Mutations in a nanobody designed against a DUF4259 domain-containing protein

The target was a DUF4259 domain-containing protein from Bacillota, possibly a single domain of it. Its binding site combined an acidic helix with a neighbouring stretch of polar and hydrophobic residues in helices and loops.

Target sequence: MGAWGIKALESDEGLDVLDILKNEYVPEHPVMDLGEIIQLMKEQVMLGEEPSQIDFLFDNTAMALAELYFQWKDLGRLDCNSGENVWEKVTGFTASKEALAFLLRQLTDIKTQVPDGDGIR

Starting nanobody (VHH) sequence: QVQLQESGGGLVQAGGSLRLSCAASGSLTGPFLMGWYRQAPGKQREFVAISHLRRLEYAGSVKGRFTISRDNAKNTVYLQMNSLEPEDTAVYYCNVLIQQRHYWGQGTQVTVSA

A model of the two together, with the target as the first chain:
């Protein structure tokens, strides 16, 4: 996810993702689950139900979640911009095949997305 | 159910300004996104602007000329449209996205004459 994931985490959407996770999820879930987080983001209107005409609205959310998951897989910790102690509570980060597939579809749609005067695709 | 009421459309000369308003009412439980779309005759509906949490986003064709704002106490979103061009002529629709469903207003006509 490289520089795209890091830029996504610093975007307005990425900061909102981090705030939602810090305030609504991590305190009660020291083992994070990508499927649960995807559902939470849908409930917060940070993700859509399906890759759809409006999925461009959620590009940075999808990239931010991917960055968080793969940071964990690579480093065994979350290295978010804040350095806040709440992320130290995280002891695991799981993902089902279905959750990974959803995330990958979102990321693939980002790659194939063609801005056309910012219309809906 | 969610009801949306747009207002503020009209006829204006190129270079002029208009301010659109959209008030949302009904079952607005939980987080929701508010935005503006538009549809010119013979064209598909296109994105104009959205507001959700920190996020404000604009279509490239309106960036710098249009400003979206939101009054959460009134569940109302506004679109300040400056430096209007004839190409901005369209029916403007308010949109609410809540619980993975889109709700749309009836639309308000904006006509920009040369």
């Amino acid at each position: 996810m490289g520089a795209w994931g890091i830029k996504a985490l610093e975007s307005d959407e990425g900061l909102d993702v981090l705030d939602i996770l810090k305030n609504e999820y991590v305190p009660e879930h020291p083992v994070m689950d990508l499927g649960e987080i995807i559902q939470l983001m849908k409930e917060q209107v940070m993700l859509g139900e399906e890759p759809s005409q409006i999925d461009f609205l959620f590009d940075n959310t999808a990239m931010a979640l991917a960055e968080l998951y793969f940071q964990w897989k690579d480093l065994g910790r979350l290295d978010c911009n804040s350095g806040e102690n709440v992320w130290e509570k995280v002891t695991g980060f799981t993902a089902s095949k279905e959750a990974l597939a959803f995330l990958l579809r979102q990321l693939t749609d980002i790659k194939t997305q063609v801005p056309d005067g910012d219309g809906i695709r | 159910q969610v009801q949306l009421q747009e207002s503020g459309g009209g006829l204006v000369q190129a270079g002029g300004s208009l301010r659109l308003s959209c008030a949302a009412s009904g079952s607005l439980t939980g987080p929701f996104l508010m935005g503006w779309y538009r549809q010119a005759p013979g064209k598909q509906r296109e994105f104009v602007a959205i507001s959700h949490l920190r996020r404000l986003e604009y279509a490239g064709s309106v960036k710098g000329r249009f400003t979206i704002s939101r009054d959460n106490a009134k569940n109302t979103v506004y679109l300040q449209m400056n430096s209007l061009e004839p190409e901005d002529t369209a029916v403007y629709y308010c949109n609410v996205l809540i619980q993975q469903r889109h709700y749309w207003g009836q639309g308000t006509q904006v006509t920009v004459s040369a």

Residues were numbered sequentially along each chain, not by an antibody scheme. The acidic helix carried target D12, E13, L15, D16 and D19, and the neighbouring stretch included target Q44, V45, P51, I54, F56 and L57. All structures and changes in binding came from computation, and none was measured. Each variant was made from and compared with the parent, the best design up to that point.

The first variant changed R to K at position 54 in CDR2 and H to Y at position 102 in CDR3. Binder R54 lay against target D12, L15 and D16, with salt bridges to D16 and D19 and a backbone hydrogen bond to D16, while binder H102 touched target I54. Predicted affinity was essentially unchanged, and the parent was kept. Both new residues preserved these contacts, suggesting that lysine could supply the same long, positive side chain as arginine.

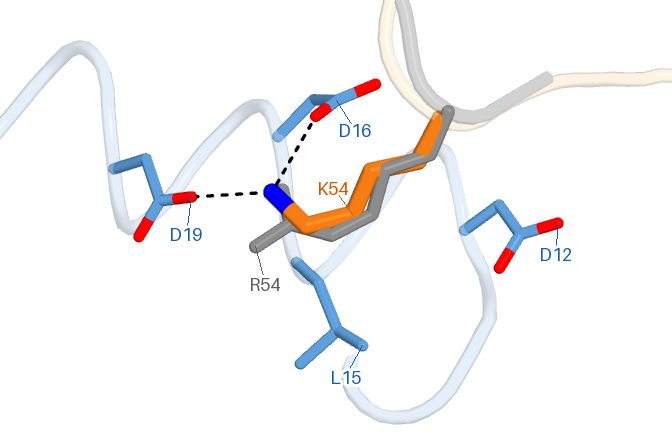
R to K at binder position 54 near target D12, L15, D16 and D19, with the old side chain gray, the new one orange and target residues blue. Each close-up shows one of several predicted models, with close polar atoms joined by dashes; the text counts only contacts that most of the models share.

The next mutation was I to K at position 50, where the CDR2 isoleucine rested on target L57. The predicted effect was strongly negative. No reliable binding pose emerged, probably because a charged group was poorly suited to this hydrophobic contact.

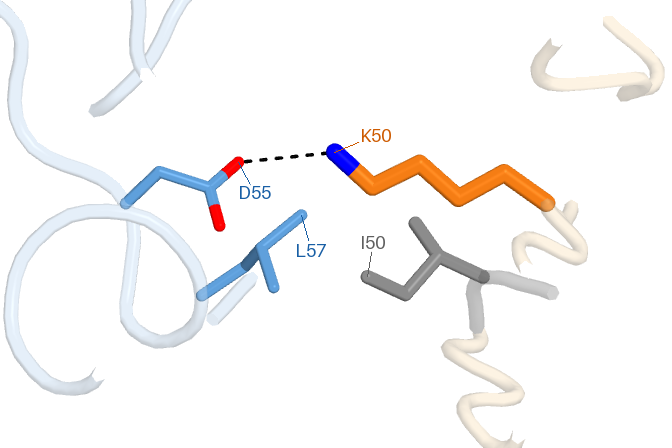
I to K at binder position 50, with target D55 and L57.

Another variant changed R to I at position 54, replacing the arginine paired with target D16 and D19. Predicted affinity decreased sharply, and the complex could not be modelled with confidence. Isoleucine lacks the charge and reach that arginine and lysine share, so loss of the salt bridges was the likely cause.

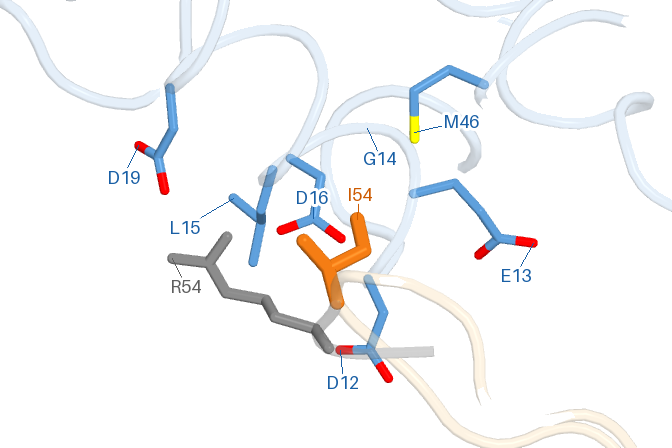
R to I at binder position 54, overlaid on the parent's pose, with target residues including D12, L15, D16 and D19.

In CDR1, P to N at position 31 replaced a proline that leaned on target Q44. The modelled interface improved, and this variant became the parent. Binder N31 still touched Q44 but also hydrogen-bonded to it through both side chain and backbone. Proline has neither a polar side chain nor a backbone NH, which plausibly explained the gain. The pose also shifted, bringing binder framework residues R45 and F47 into backbone hydrogen bonds with target Q53.

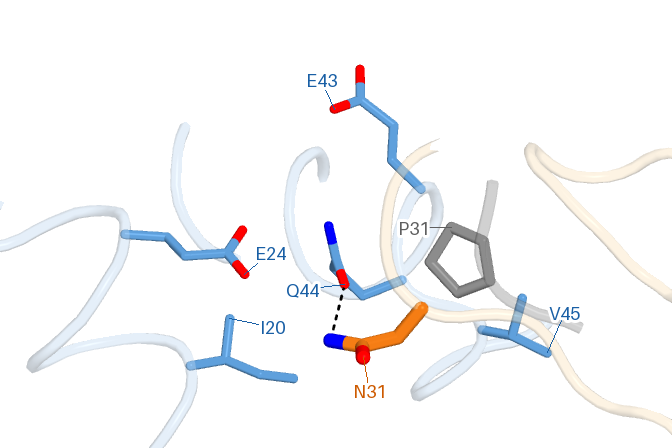
P to N at binder position 31, with target I20, E24, E43, Q44 and V45.

F to L at position 32 was then combined with I to M at position 50. Binder F32 only grazed target V45, and binder I50 contacted target L57. The pair was expected to hurt binding severely and gave no dependable pose. Both replacements were hydrophobic, so shape may have mattered, either within CDR1 or at the interface, but their effects could not be separated.

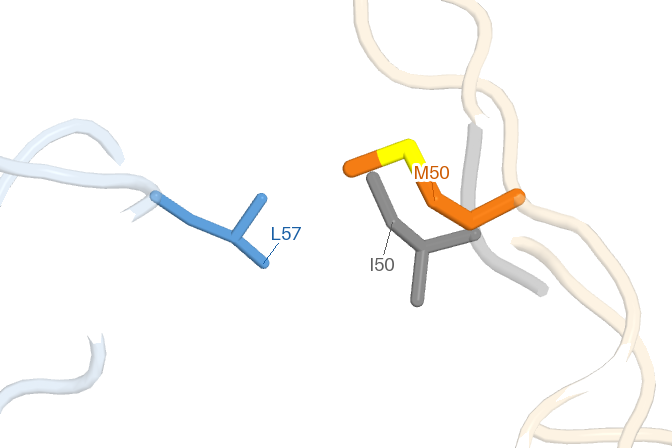
I to M at binder position 50, with target L57.

The mutation I to Q at position 98 altered a CDR3 residue in marginal contact with target V45. The variant scored about level with the parent and was not adopted. The glutamine made no consistent contact with the target, suggesting that this side chain contributed little to the interface.

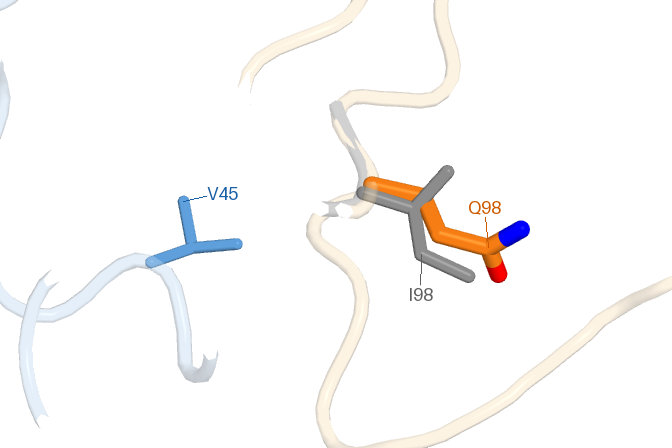
I to Q at binder position 98, with target V45.

N to Q at position 31 lengthened the residue hydrogen-bonded to target Q44. Predicted affinity decreased. The glutamine still touched Q44 but lost the hydrogen bonds, and binder Q100 lost its contact with target K42. The amide group was the same, so the extra methylene probably spoiled the spacing that asparagine provided.

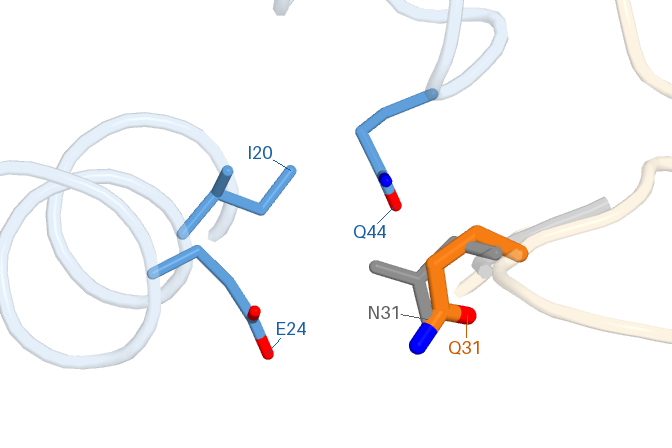
N to Q at binder position 31, with target I20, E24 and Q44.

In CDR2, L to Y at position 53 replaced a leucine lying against target D16. The modelled interface deteriorated markedly. The tyrosine kept that contact, reached target I20 and M46 and hydrogen-bonded to target Q44, but binder H52 lost its hydrogen bond to the backbone of target V45. The bulky ring may have disturbed its neighbour at a cost that the new contacts could not repay.

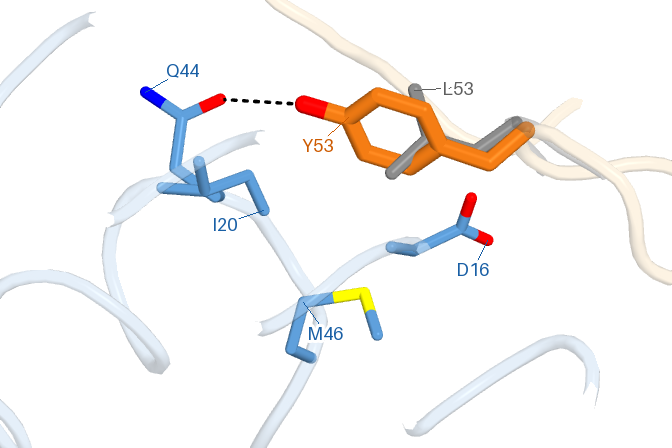
L to Y at binder position 53, with target D16, I20, Q44 and M46.

R to Y at position 54 put an aromatic residue in place of the arginine salt-bridged to target D16 and D19. The predicted effect was large and negative, and no credible pose was found. Together with the lysine and isoleucine variants, this suggested that the acidic helix required a positive charge here, and that size or hydrogen-bonding ability was no substitute.

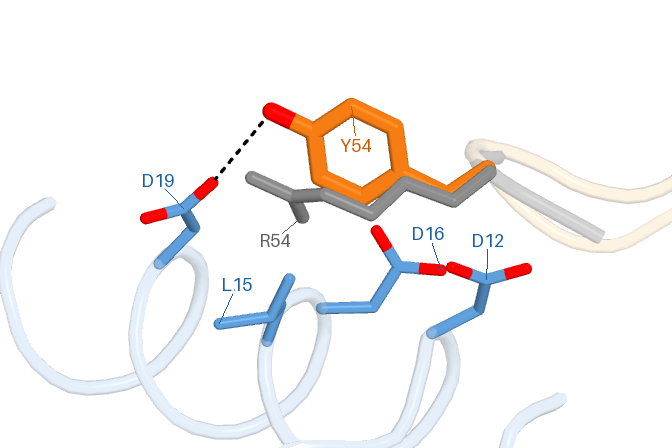
R to Y at binder position 54, with target D12, L15, D16 and D19.

A further variant paired L to I at position 33 with I to H at position 50. In the parent, these residues touched target V45 and L57, respectively. It scored far below the parent. Binder I33 contacted target V45 and I54, binder H50 moved from target L57 to I54, and binder R45 and F47 lost their contacts with target Q53. A polar ring on a hydrophobic surface may have been responsible, although the altered branching at position 33 could also have contributed.

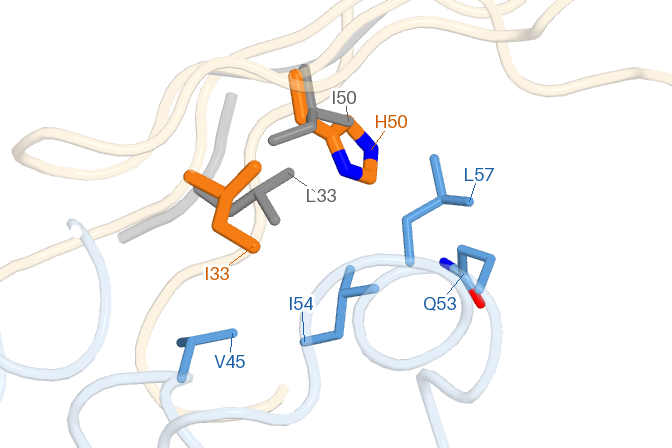
L to I at binder position 33 and I to H at position 50, with target V45, Q53, I54 and L57.

In CDR3, Q to R at position 100 changed a residue resting on target K42 and E49. The predicted effect was neutral, and the parent stayed. The arginine kept those contacts and added a salt bridge to target E49, hydrogen bonds to target Q39 and contact with target E43. The contacts did not explain the lack of gain, though polar interactions at the edge of an interface often do little more than replace those made with water.

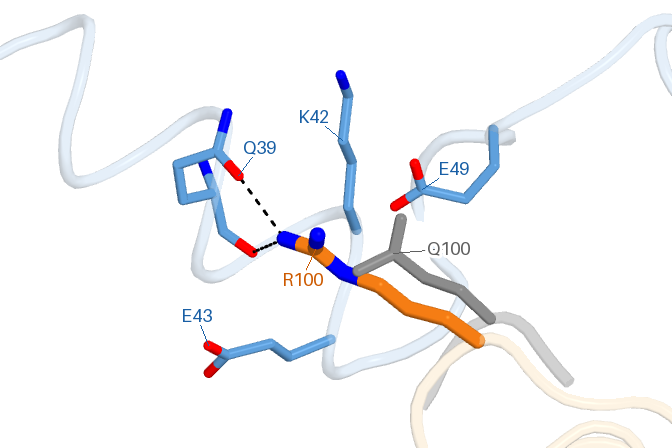
Q to R at binder position 100, with target Q39, K42, E43 and E49.

R to Y at position 55 was made together with L to F at position 97. Binder R55 touched target E13 and L57, forming a salt bridge with the former and a hydrogen bond to the backbone of the latter, while binder L97 touched target V45. Predicted affinity increased, and both mutations passed into the new parent. Binder Y55 gave up those polar bonds and lay against target E13, I54, F56 and L57, while binder F97 spanned target V45, E50 and P51. In the shifted pose, binder L33 reached target P51 and binder I50 reached target I54, although the framework hydrogen bonds to target Q53 were lost. Broader hydrophobic coverage by the rings was the likely benefit, but neither mutation could be credited alone.

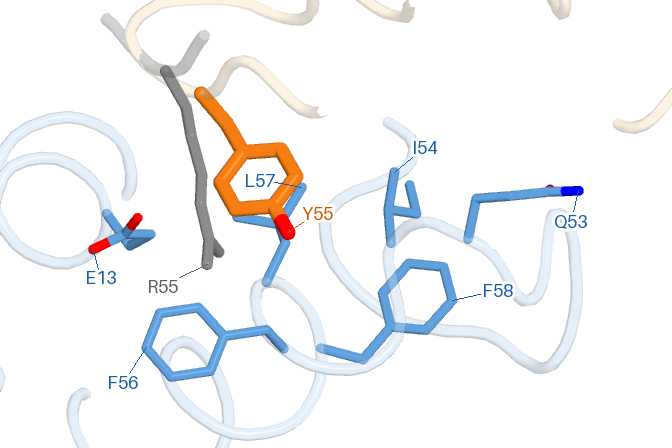
R to Y at binder position 55, with target E13, Q53, I54, F56, L57 and F58.

Next, L to F at position 33 enlarged a CDR1 residue that now sat against target P51 and I54. The mutation was expected to hurt binding substantially. The phenylalanine retained both contacts and added target V45, so lost contacts did not account for the result. The ring may have crowded a space that leucine already filled.

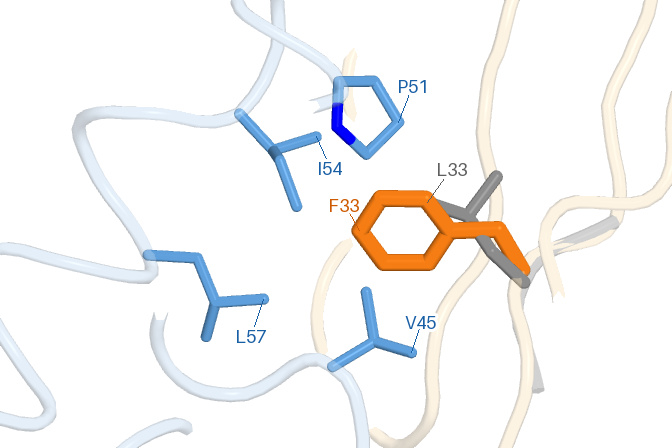
L to F at binder position 33, with target V45, P51, I54 and L57.

T to S at position 29 was combined with Y to K at position 55. Binder T29 had no stable target contact, whereas binder Y55 covered target E13, I54, F56 and L57. This variant scored below the parent. The serine likewise stayed off the target, and the lysine formed a salt bridge with target E13 and touched F58 but left I54, F56 and L57. The pose shifted, giving binder Q100 hydrogen bonds to the target backbone while binder L33, F47 and I50 lost contacts. Reduced hydrophobic packing was a plausible cause.

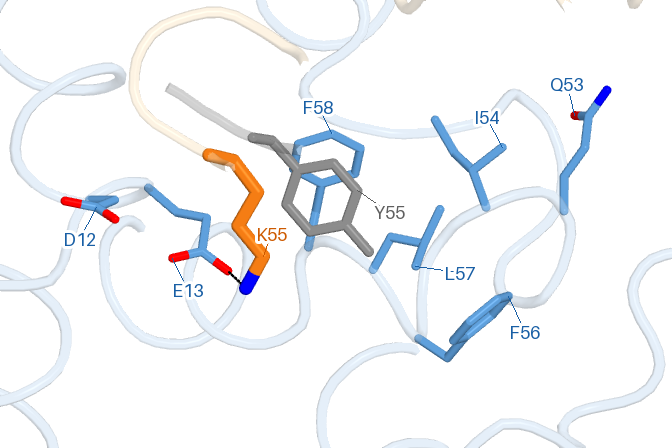
Y to K at binder position 55, with target residues including E13, I54, F56, L57 and F58.

Y to K at position 55 was also made alone, replacing the same ring on target E13, I54, F56 and L57. The predicted effect was negative. The lysine paired with target E13 and touched F56, but the pose moved, and binder L33 and F97 both lost contact with target P51. This mutation was therefore sufficient for a decline without the change at position 29, and the salt bridge apparently did not compensate for the tyrosine's packing.

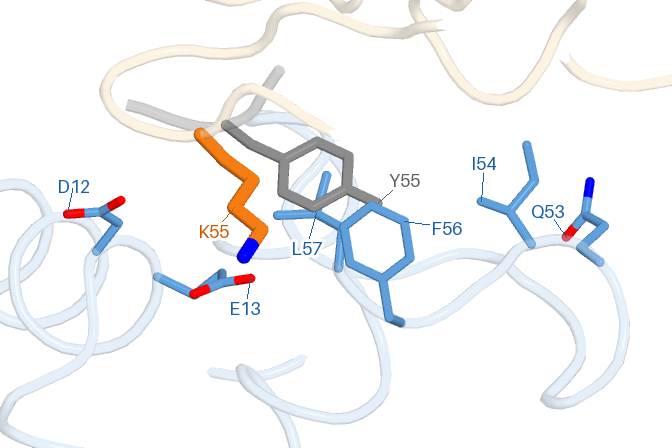
Y to K at binder position 55, with target D12, E13, Q53, I54, F56 and L57.

Within CDR2, I to L at position 50 was paired with H to N at position 52. Binder I50 touched target I54, and binder H52 lay on target V45 and hydrogen-bonded to the backbone of target Q44 and V45. Predicted affinity decreased greatly, and the pose could not be assigned reliably. The shorter asparagine may have failed to reach the target backbone, or leucine may have fitted less well than its isomer.

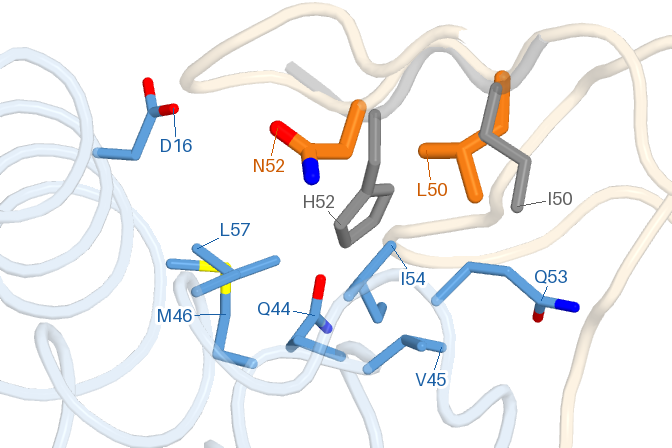
I to L at binder position 50 and H to N at position 52, overlaid on the parent's pose, with target residues including Q44, V45, I54 and L57.

Another variant combined L to R at position 53 with Y to T at position 55. Binder L53 contacted target D16, and binder Y55 lay across target E13, I54, F56 and L57. The modelled interface deteriorated considerably. Binder R53 touched target D16 and I20 and hydrogen-bonded to target Q44, while binder T55 touched target E13 and hydrogen-bonded to D16 but left the hydrophobic residues. The pose shifted, and binder N31 lost its backbone hydrogen bond to target Q44. Removal of the ring, a longer side chain at position 53, or both could have explained the decline.

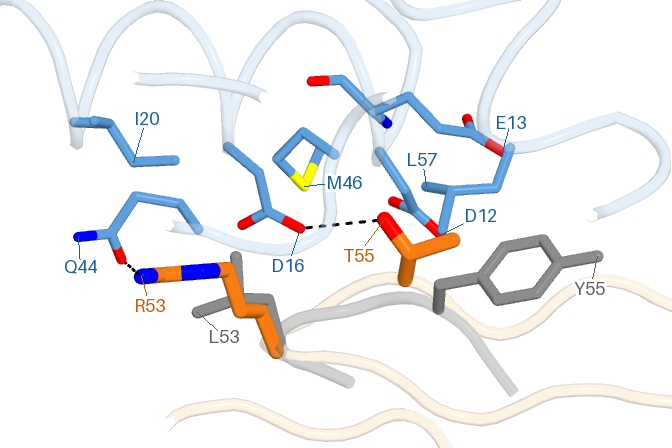
L to R at binder position 53 and Y to T at position 55, with target residues including E13, D16, I20, Q44 and L57.

The best design overall carried P to N at position 31, R to Y at position 55 and L to F at position 97. Its predicted binding was far better than that of the starting nanobody, and its interface was modelled with moderate confidence.

Final sequence: QVQLQESGGGLVQAGGSLRLSCAASGSLTGNFLMGWYRQAPGKQREFVAISHLRYLEYAGSVKGRFTISRDNAKNTVYLQMNSLEPEDTAVYYCNVFIQQRHYWGQGTQVTVSA

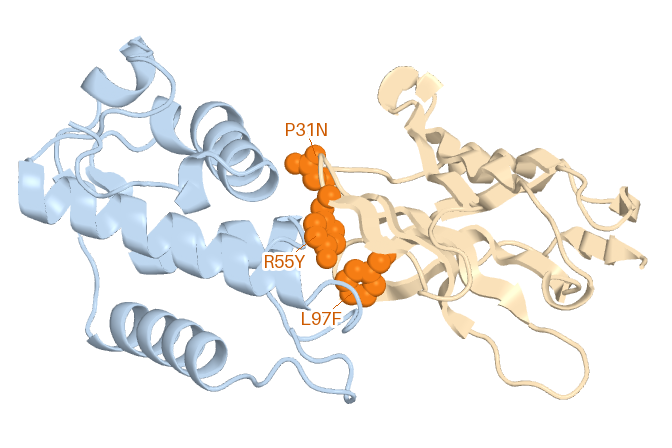
The final complex, with the target pale blue, the binder pale orange and side chains that differ from the start shown as orange spheres.

The predictions favored a long, positive side chain at binder position 54, arginine or lysine, facing target D16 and D19. Around target Q44 and V45 they favored closely spaced hydrogen bonds from asparagine at position 31 and histidine at position 52, although the histidine was never changed alone. On the hydrophobic surface from target V45 to L57, they favored the aromatic pair of binder Y55 and F97, supported by the smaller binder L33 and I50. Binder positions 98, 100 and 102 tolerated the replacements tried, with no predicted gain.

The changes to avoid were loss of the charge at binder position 54, a longer amide at 31, aromatic rings at 33 or 53, and lysine at 50 or 55. Every variant that altered binder I50 fared much worse in the predictions, though most also carried a second mutation. Overall, the models favored positive charge beside the target's aspartates and well-fitted hydrophobic side chains on the adjoining patch, and additional contacts alone did not ensure higher predicted affinity.